# Side-chain swaps in a minibinder against a GyrI-like protein

The target was a GyrI-like domain-containing protein from Gracilibacillus.

Target sequence: MEKIKLPEFHAIGITVESNWEGLHREMPLKWEHFKKRLPEIENRKTDVMMDISLYEENGVYTQFICVEMEGESQIPSDMKRITIPEKNYLYHLHNGKRENIANTFGAMYDYAKFNGLSAGKMKIDKGYTVEGKELEHHLYIELPWT

Starting binder sequence: MSLSDEAIKLYKKMVGGKISIEEFIEKIRKIAEKGNKEARRKILDLLKEYDELSKYIPQGAAADKQRPVLDKIMDIIREYLN

In silico complex, binder last:
């Protein structure tokens, strides 16, 4: 586990904004749709996709299924561009099953507490591929400026 | 050494990074199975809730919901297995 600064970056994708039960229903469908539409994002930096947990408010979660882009690009229909500012993160490489990523985030929050790091709620899970057989996920938890 | 003392030692190892959360969960399940009937039922129900949260696709959001479940398990252990 290590502190890392990411420069400002831009991503194009789709949001899923729902309560907890709605996330269970919507996320699989939105992922399949995004994977099919990935070729529409012509200036994508990589084919490796991200699931960004942007925030939660009053039981409503906002997830962003996306891919990093470079330069200016036209935004495909029903997609949006989000800019993530330059920021410090706690970083860890997850090697293993997708179902265990939540445990790895939990261990990252434990590490932050033991080391006096002020972790926020915004998270990046980078490593998704169209094929869906990936074992490596780059995990980031924001360390907001205070 | 009581089952409660054993579980608390495991929890400290887990939060200190000495064992994985997966290893902690497996060992806590074994402790719960050795416990009295009421503690066993309560802890196993909470472990089921924890495991079901792992099935959600947004794993970052799942992590936020899983930690309070672990905290409840430890509260039950301290109260019922001492």
């Amino acid at each position: 586990m290590e502190k890392i600064k990411l420069p400002e970056f831009h991503a194009i994708g789709i949001t899923v904004e729902s309560n907890w039960e709605g996330l269970h229903r919507e996320m699989p469908l939105k992922w399949e749709h995004f994977k099919k539409r990935l070729p529409e994002i012509e200036n994508r930096k990589t084919d490796v996709m991200m699931d960004i947990s942007l925030y939660e408010e009053n039981g409503v979660y906002t997830q962003f299924i996306c891919v990093e882009m470079e330069g200016e690009s036209q935004i495909p229909s029903d997609m949006k561009r989000i800019t993530i500012p330059e920021k410090n993160y706690l970083y860890h490489l997850h090697n293993g099953k997708r179902e265990n990523i939540a445990n790895t985030f939990g261990a990252m929050y434990d590490y932050a507490k033991f080391n006096g790091l002020s972790a926020g709620k915004m998270k990046i899970d980078k490593g998704y591929t169209v094929e869906g057989k990936e074992l490596e996920h780059h995990l980031y938890i924001e360390l907001p400026w205070t | 050494m009581s089952l409660s003392d054993e579980a608390i030692k495991l929890y400290k190892k887990m939060v200190g990074g000495k064992i994985s959360i997966e290893e902690f969960i497996e060992k806590i399940r074994k402790i719960a199975e050795k416990g009295n009937k009421e503690a066993r039922r309560k802890i196993l129900d909470l472990l089921k809730e924890y495991d079901e949260l792992s099935k959600y696709i947004p794993q970052g959001a799942a992590a936020d919901k899983q930690r309070p479940v672990l905290d409840k398990i430890m509260d039950i252990i301290r109260e019922y297995l001492n």

All structures and binding outcomes here were computed, and none was measured in the laboratory.

## Variant 1: R67Q

Binder R67, in helix 4, formed a salt bridge with target D110. The sequence containing R67Q was predicted to bind much more loosely than the starting design, which remained the running best. Glutamine hydrogen-bonded to the backbone of target G106 and touched Y109, but these neutral contacts apparently could not replace the charge pair.

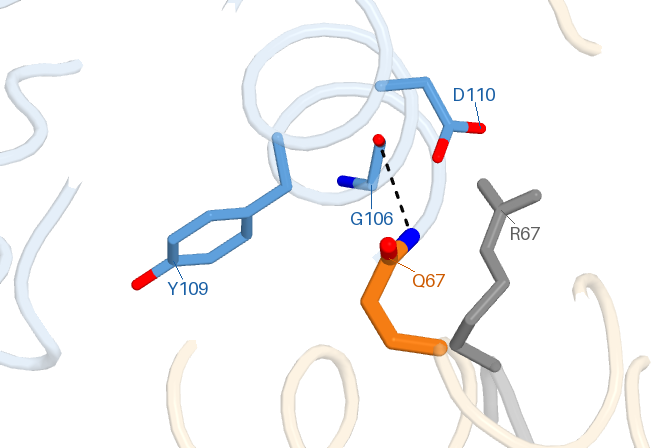
R67Q near target G106, Y109 and D110, with the old side chain gray, the new one orange and target residues blue. Each close-up shows one of several predicted models, with close polar atoms joined by dashes; the discussion ignores those that don't recur across predictions.

## Variant 2: Y56K + D64E

Binder Y56, in the loop before helix 4, lay against target W20 and H24, while binder D64, in helix 4, paired with target K123. Our calculations indicated that Y56K + D64E favored complex formation, and this variant became the running best. Both new residues kept their predecessors' partners. Glutamate's extra reach may have suited the salt bridge, but the contacts did not reveal which swap helped.

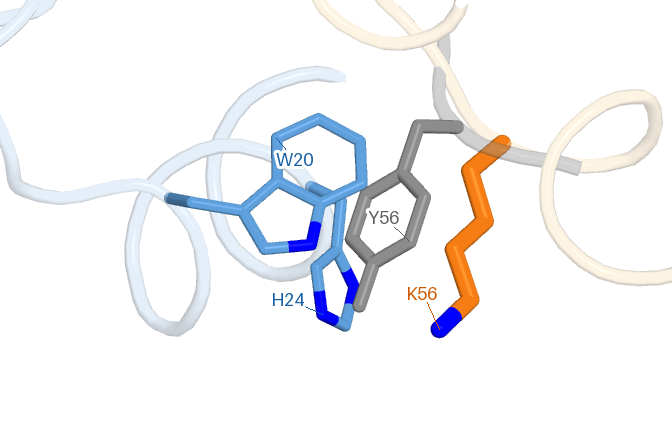
Y56K beside target W20 and H24.

## Variant 3: A63E

Binder A63, in helix 4, rested on target A102. Incorporating A63E was predicted to reduce affinity sharply, and it was discarded. No reliable bound arrangement emerged. A larger, charged side chain probably fitted poorly where a methyl group had met the target helix.

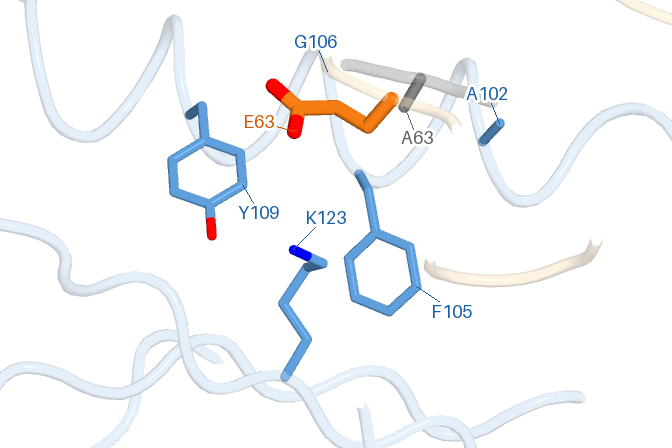
A63E with target A102, F105, G106, Y109 and K123.

## Variant 4: A61I + R67Q

Binder A61, in helix 4, touched target W20 and Y61, and binder R67 still paired with target D110. The sequence containing A61I + R67Q bound more loosely in the model and was set aside. Isoleucine retained both aromatic neighbors, while glutamine touched only target Y109. Given variant 1, the missing salt bridge was the likely cause.

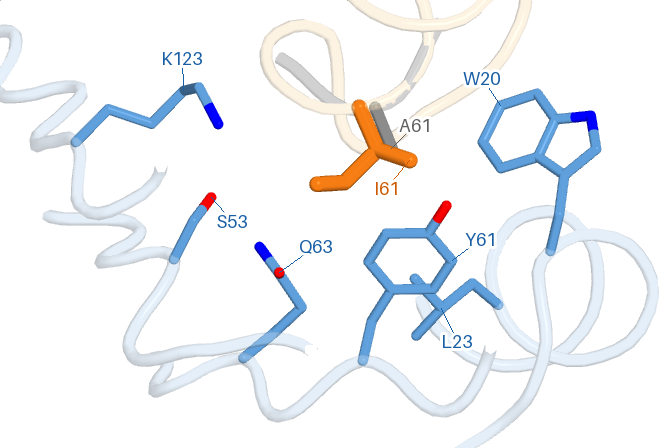
A61I among target W20, L23, Y61 and Q63.

## Variant 5: I21M + I57F

Binder I21, in helix 2, contacted target N103, G106 and A107, and binder I57, in the loop, sat on target M27 and P28. Our calculations indicated that I21M + I57F strongly disfavored complex formation, so neither was kept. The binder could not be placed with confidence, leaving it unclear which hydrophobic patch had been disturbed.

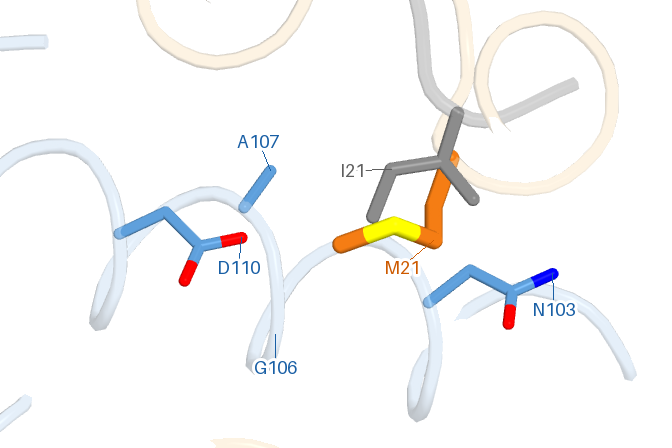
I21M near target N103, G106, A107 and D110.

## Variant 6: M14L + N36P

Binder M14, in helix 1, grazed target D110, whereas binder N36 lay in a loop without lasting target contact. Incorporating M14L + N36P greatly reduced predicted affinity, and the running best stood. Neither new residue engaged the target steadily, and helix 2 lost packing against target G106 and N103. Proline restricts the backbone and might have shifted the helices, though its effect was not isolated.

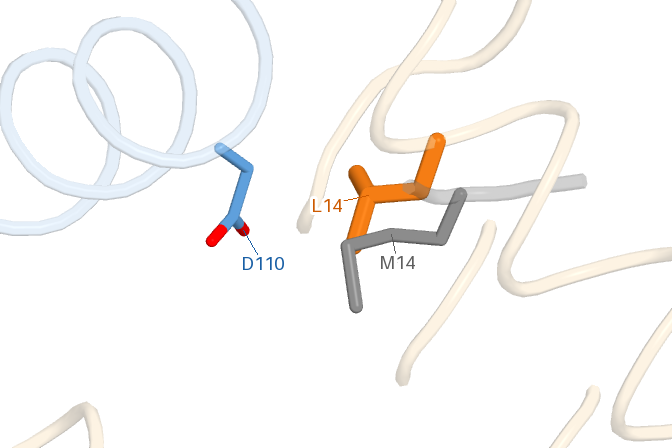
M14L near target D110.

## Variant 7: G16R + E22A

Binder G16, in helix 1, brushed target F114, and binder E22, in helix 2, hydrogen-bonded to target N103. The sequence containing G16R + E22A was predicted to bind far more loosely and was dropped. Neither replacement held a target contact. Losing the hydrogen bond may have mattered, as may losing glycine's backbone freedom.

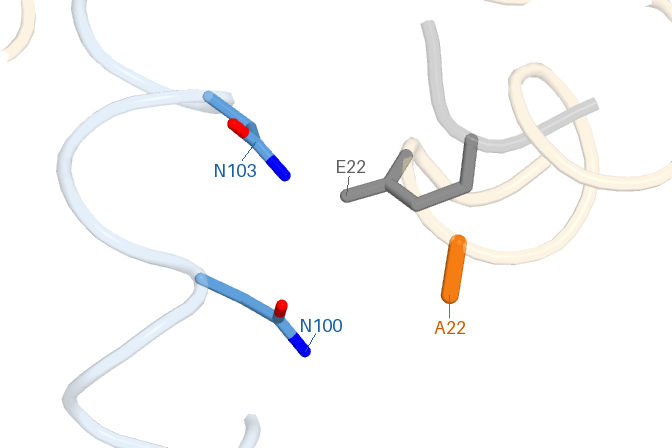
E22A beside target N100 and N103.

## Variant 8: L53A + Q59Y

Binder L53, in helix 3, leaned on target W20. Binder Q59, in helix 4, touched target E99, I101 and A102 and hydrogen-bonded to the backbone of the latter two. In our calculations L53A + Q59Y heavily disfavored complex formation, and the pair was rejected. Alanine no longer reached W20, while tyrosine contacted target R98, I101 and A102 without the hydrogen bonds. Binder E64 also approached the like-charged target E56. Any of these changes could have contributed.

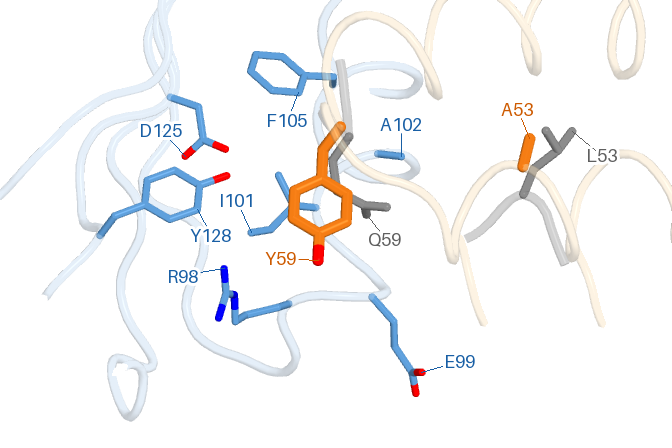
Q59Y + L53A, with target R98, E99, I101 and A102.

## Variant 9: I57F + E64D

Binder I57 covered target M27 and P28, and binder E64 paired with target K123. Incorporating I57F + E64D was expected to cut affinity substantially, so the running best was unchanged. Aspartate preserved the salt bridge, but phenylalanine left P28 and lay against target M27, R98 and Y128. Suspicion fell on the ring, which had also been present in variant 5.

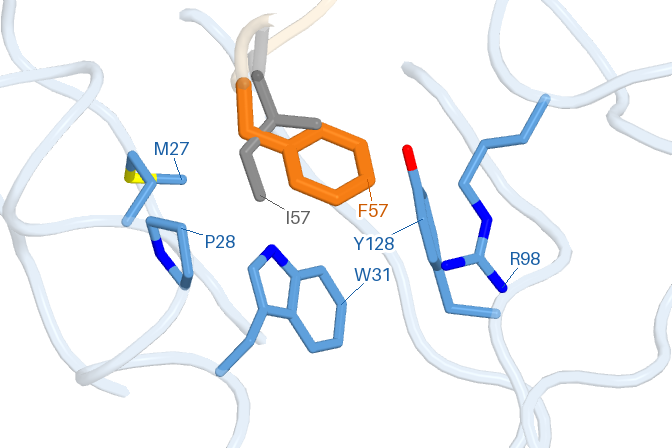
I57F among target M27, P28, W31, R98 and Y128.

## Variant 10: I57F

Here binder I57, on target M27 and P28, was changed alone. The sequence containing I57F bound much more loosely in the model and was not retained. It yielded no dependable bound structure. This swap was thus sufficient for a large loss, suggesting that the site suited a compact, branched side chain better than a rigid ring.

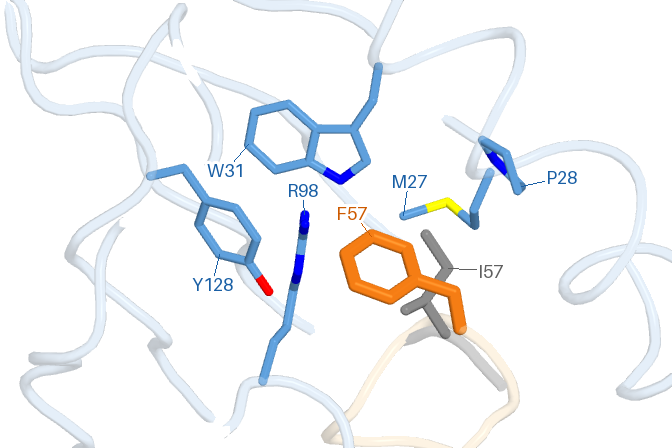
I57F as a single swap, with target M27, P28, W31, R98 and Y128.

## Variant 11: K65A

Binder K65, in helix 4, lay along target W20. Our calculations indicated that K65A strongly disfavored complex formation, and lysine stayed. The binder's placement became uncertain. Lysine's methylene groups can cover an aromatic ring, and alanine was presumably too short to do so.

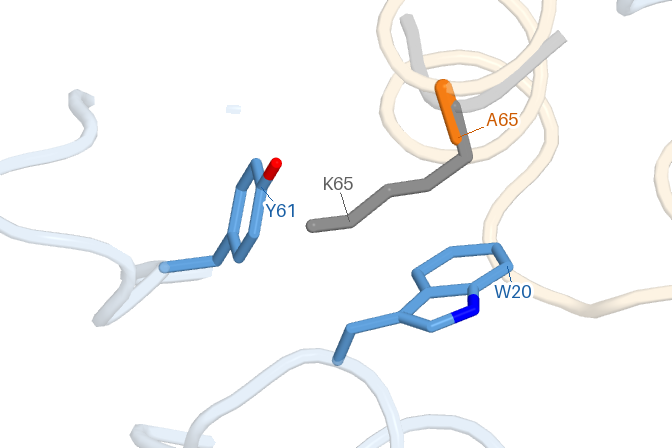
K65A beside target W20 and Y61.

## Variant 12: S54R + A62P

Binder S54, in helix 3, made slight contact with target E99, as did binder A62, in helix 4, with target W20 and A102. Incorporating S54R + A62P was predicted to lower affinity greatly, and both were discarded. No convincing complex formed. Proline could have distorted helix 4, or arginine could have crowded the interface.

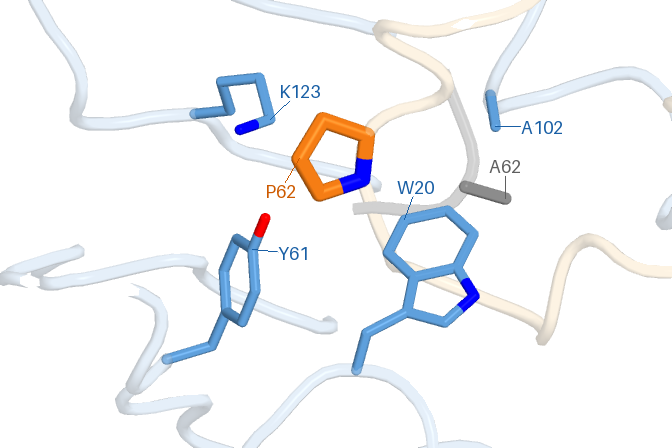
A62P near target W20, Y61, A102 and K123.

## Variant 13: K56L + Q66Y

Binder K56 touched target W20 and H24, while binder Q66, in helix 4, skimmed target A102 and N103. The sequence containing K56L + Q66Y was computed to bind far more loosely, leaving the running best in place. Without a trustworthy bound structure, the loss could not be traced to either swap.

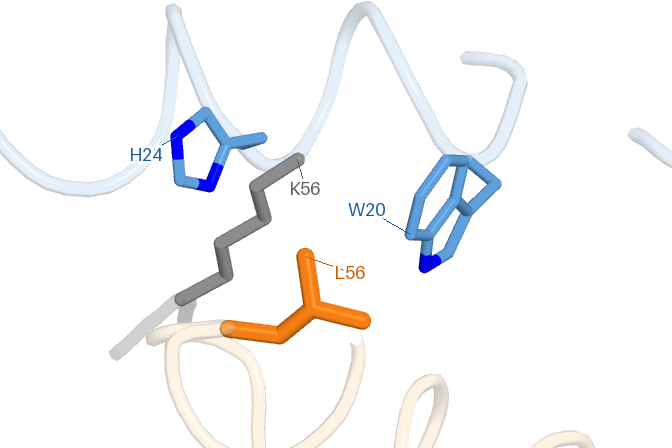
K56L beside target W20 and H24.

## Variant 14: A61I

Binder A61, against target W20 and Y61, was now changed alone. Our calculations indicated that A61I favored complex formation, and it joined the running best. Isoleucine kept both contacts, and binder K65 gained a hydrogen bond to target Y61. The larger hydrophobic group probably filled the space beside the rings better. In variant 4, R67Q had evidently masked this benefit.

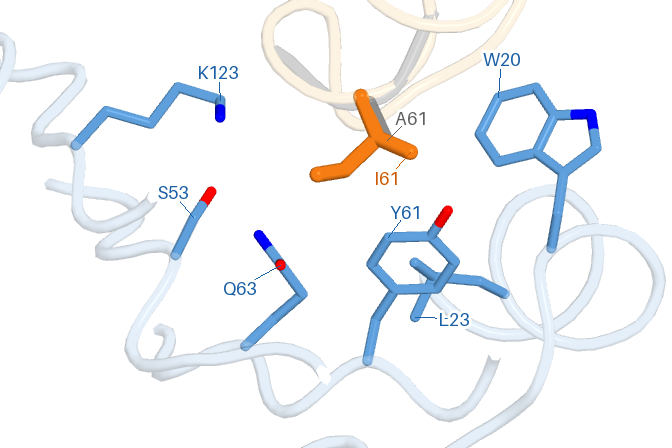
A61I as a single swap, with target W20, L23, Y61 and Q63.

## Variant 15: R40K + Q59Y

Binder R40, in helix 3, had no stable target contact, whereas binder Q59 hydrogen-bonded to the backbone of target I101 and A102. Incorporating R40K + Q59Y reduced predicted affinity severely, and the pair was dropped. Lysine likewise stayed off the target. Tyrosine moved to target M27, W31, R98 and Y128, and several binder contacts elsewhere rearranged. Both variants with Q59Y had lost the backbone hydrogen bonds, a plausible shared cause, although the swap was never tested alone.

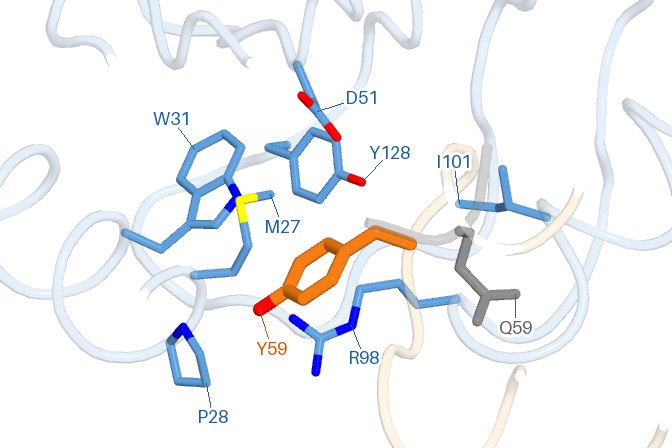
Q59Y among target M27, W31, R98, I101 and Y128.

## Variant 16: V15A + I21M

Binder V15, in helix 1, lightly touched target D110 and F114, and binder I21 contacted target N103, G106 and A107. The sequence containing V15A + I21M was predicted to bind more tightly and became the running best. Alanine settled against D110 and F114, and methionine kept all three of isoleucine's partners. Binder Y11 gained a hydrogen bond to target D110, and binder M14 reached target A107. A smaller residue beside a more flexible one may have let helix 1 sit closer, though neither swap could be credited alone.

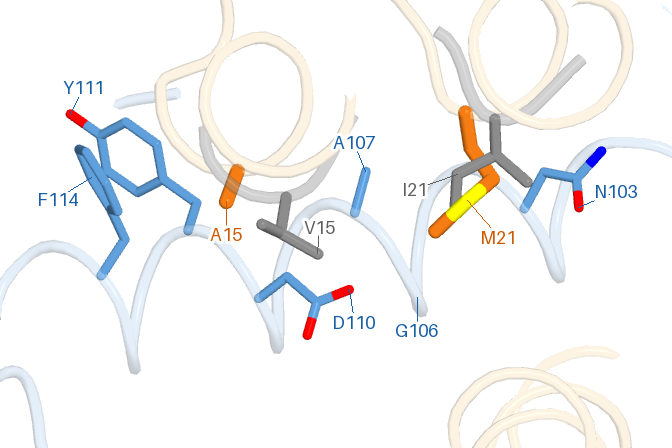
V15A + I21M with target N103, G106, A107, D110 and F114.

## Variant 17: K65E

Binder K65 now lay against target W20 and Y61 and hydrogen-bonded to the latter. Our calculations indicated that K65E strongly disfavored complex formation, so lysine was retained. Glutamate kept a hydrogen bond to Y61 but lost the packing on both rings. Together with K65A, this suggested that the site needed lysine's long aliphatic stem, and perhaps its positive charge.

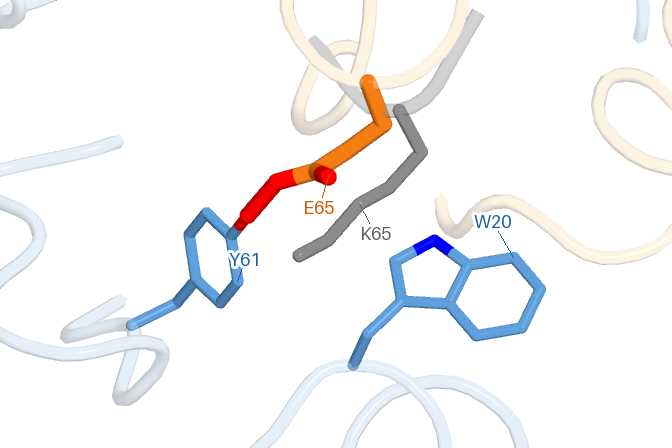
K65E beside target W20 and Y61.

## The final design

Variant 16 was the best overall, carrying V15A + I21M + Y56K + A61I + D64E. It was predicted to bind far better than the starting design, with a confidently modelled interface.

Final binder sequence: MSLSDEAIKLYKKMAGGKISMEEFIEKIRKIAEKGNKEARRKILDLLKEYDELSKKIPQGIAAEKQRPVLDKIMDIIREYLN

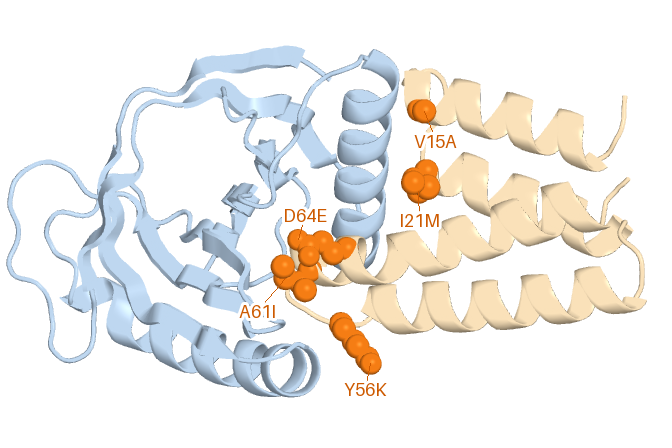
The final complex, with the target pale blue, the binder pale orange and side chains that differ from the start shown as orange spheres.

## What the predictions favored

Around target W20 and Y61, the predictions favored substantial aliphatic surface: isoleucine at binder position 61 and lysine at 65, with binder L53 and K56 also touching W20. Target M27 and P28 preferred isoleucine to phenylalanine at binder position 57.

Along the target helix bearing A102 and D110, the predictions favored a small residue at binder position 63 and arginine at 67 for the salt bridge to D110. Evidence from paired swaps also supported glutamine at binder position 59 for its backbone hydrogen bonds, alanine at 15 together with methionine at 21, and lysine at 56 together with glutamate at 64, opposite target K123.

The clearest swaps to avoid were I57F, A63E, K65A, K65E and R67Q, each of which caused a large predicted loss on its own. Tyrosine at binder position 59 and proline at 36 or 62 also warranted caution, although each had appeared only alongside another swap.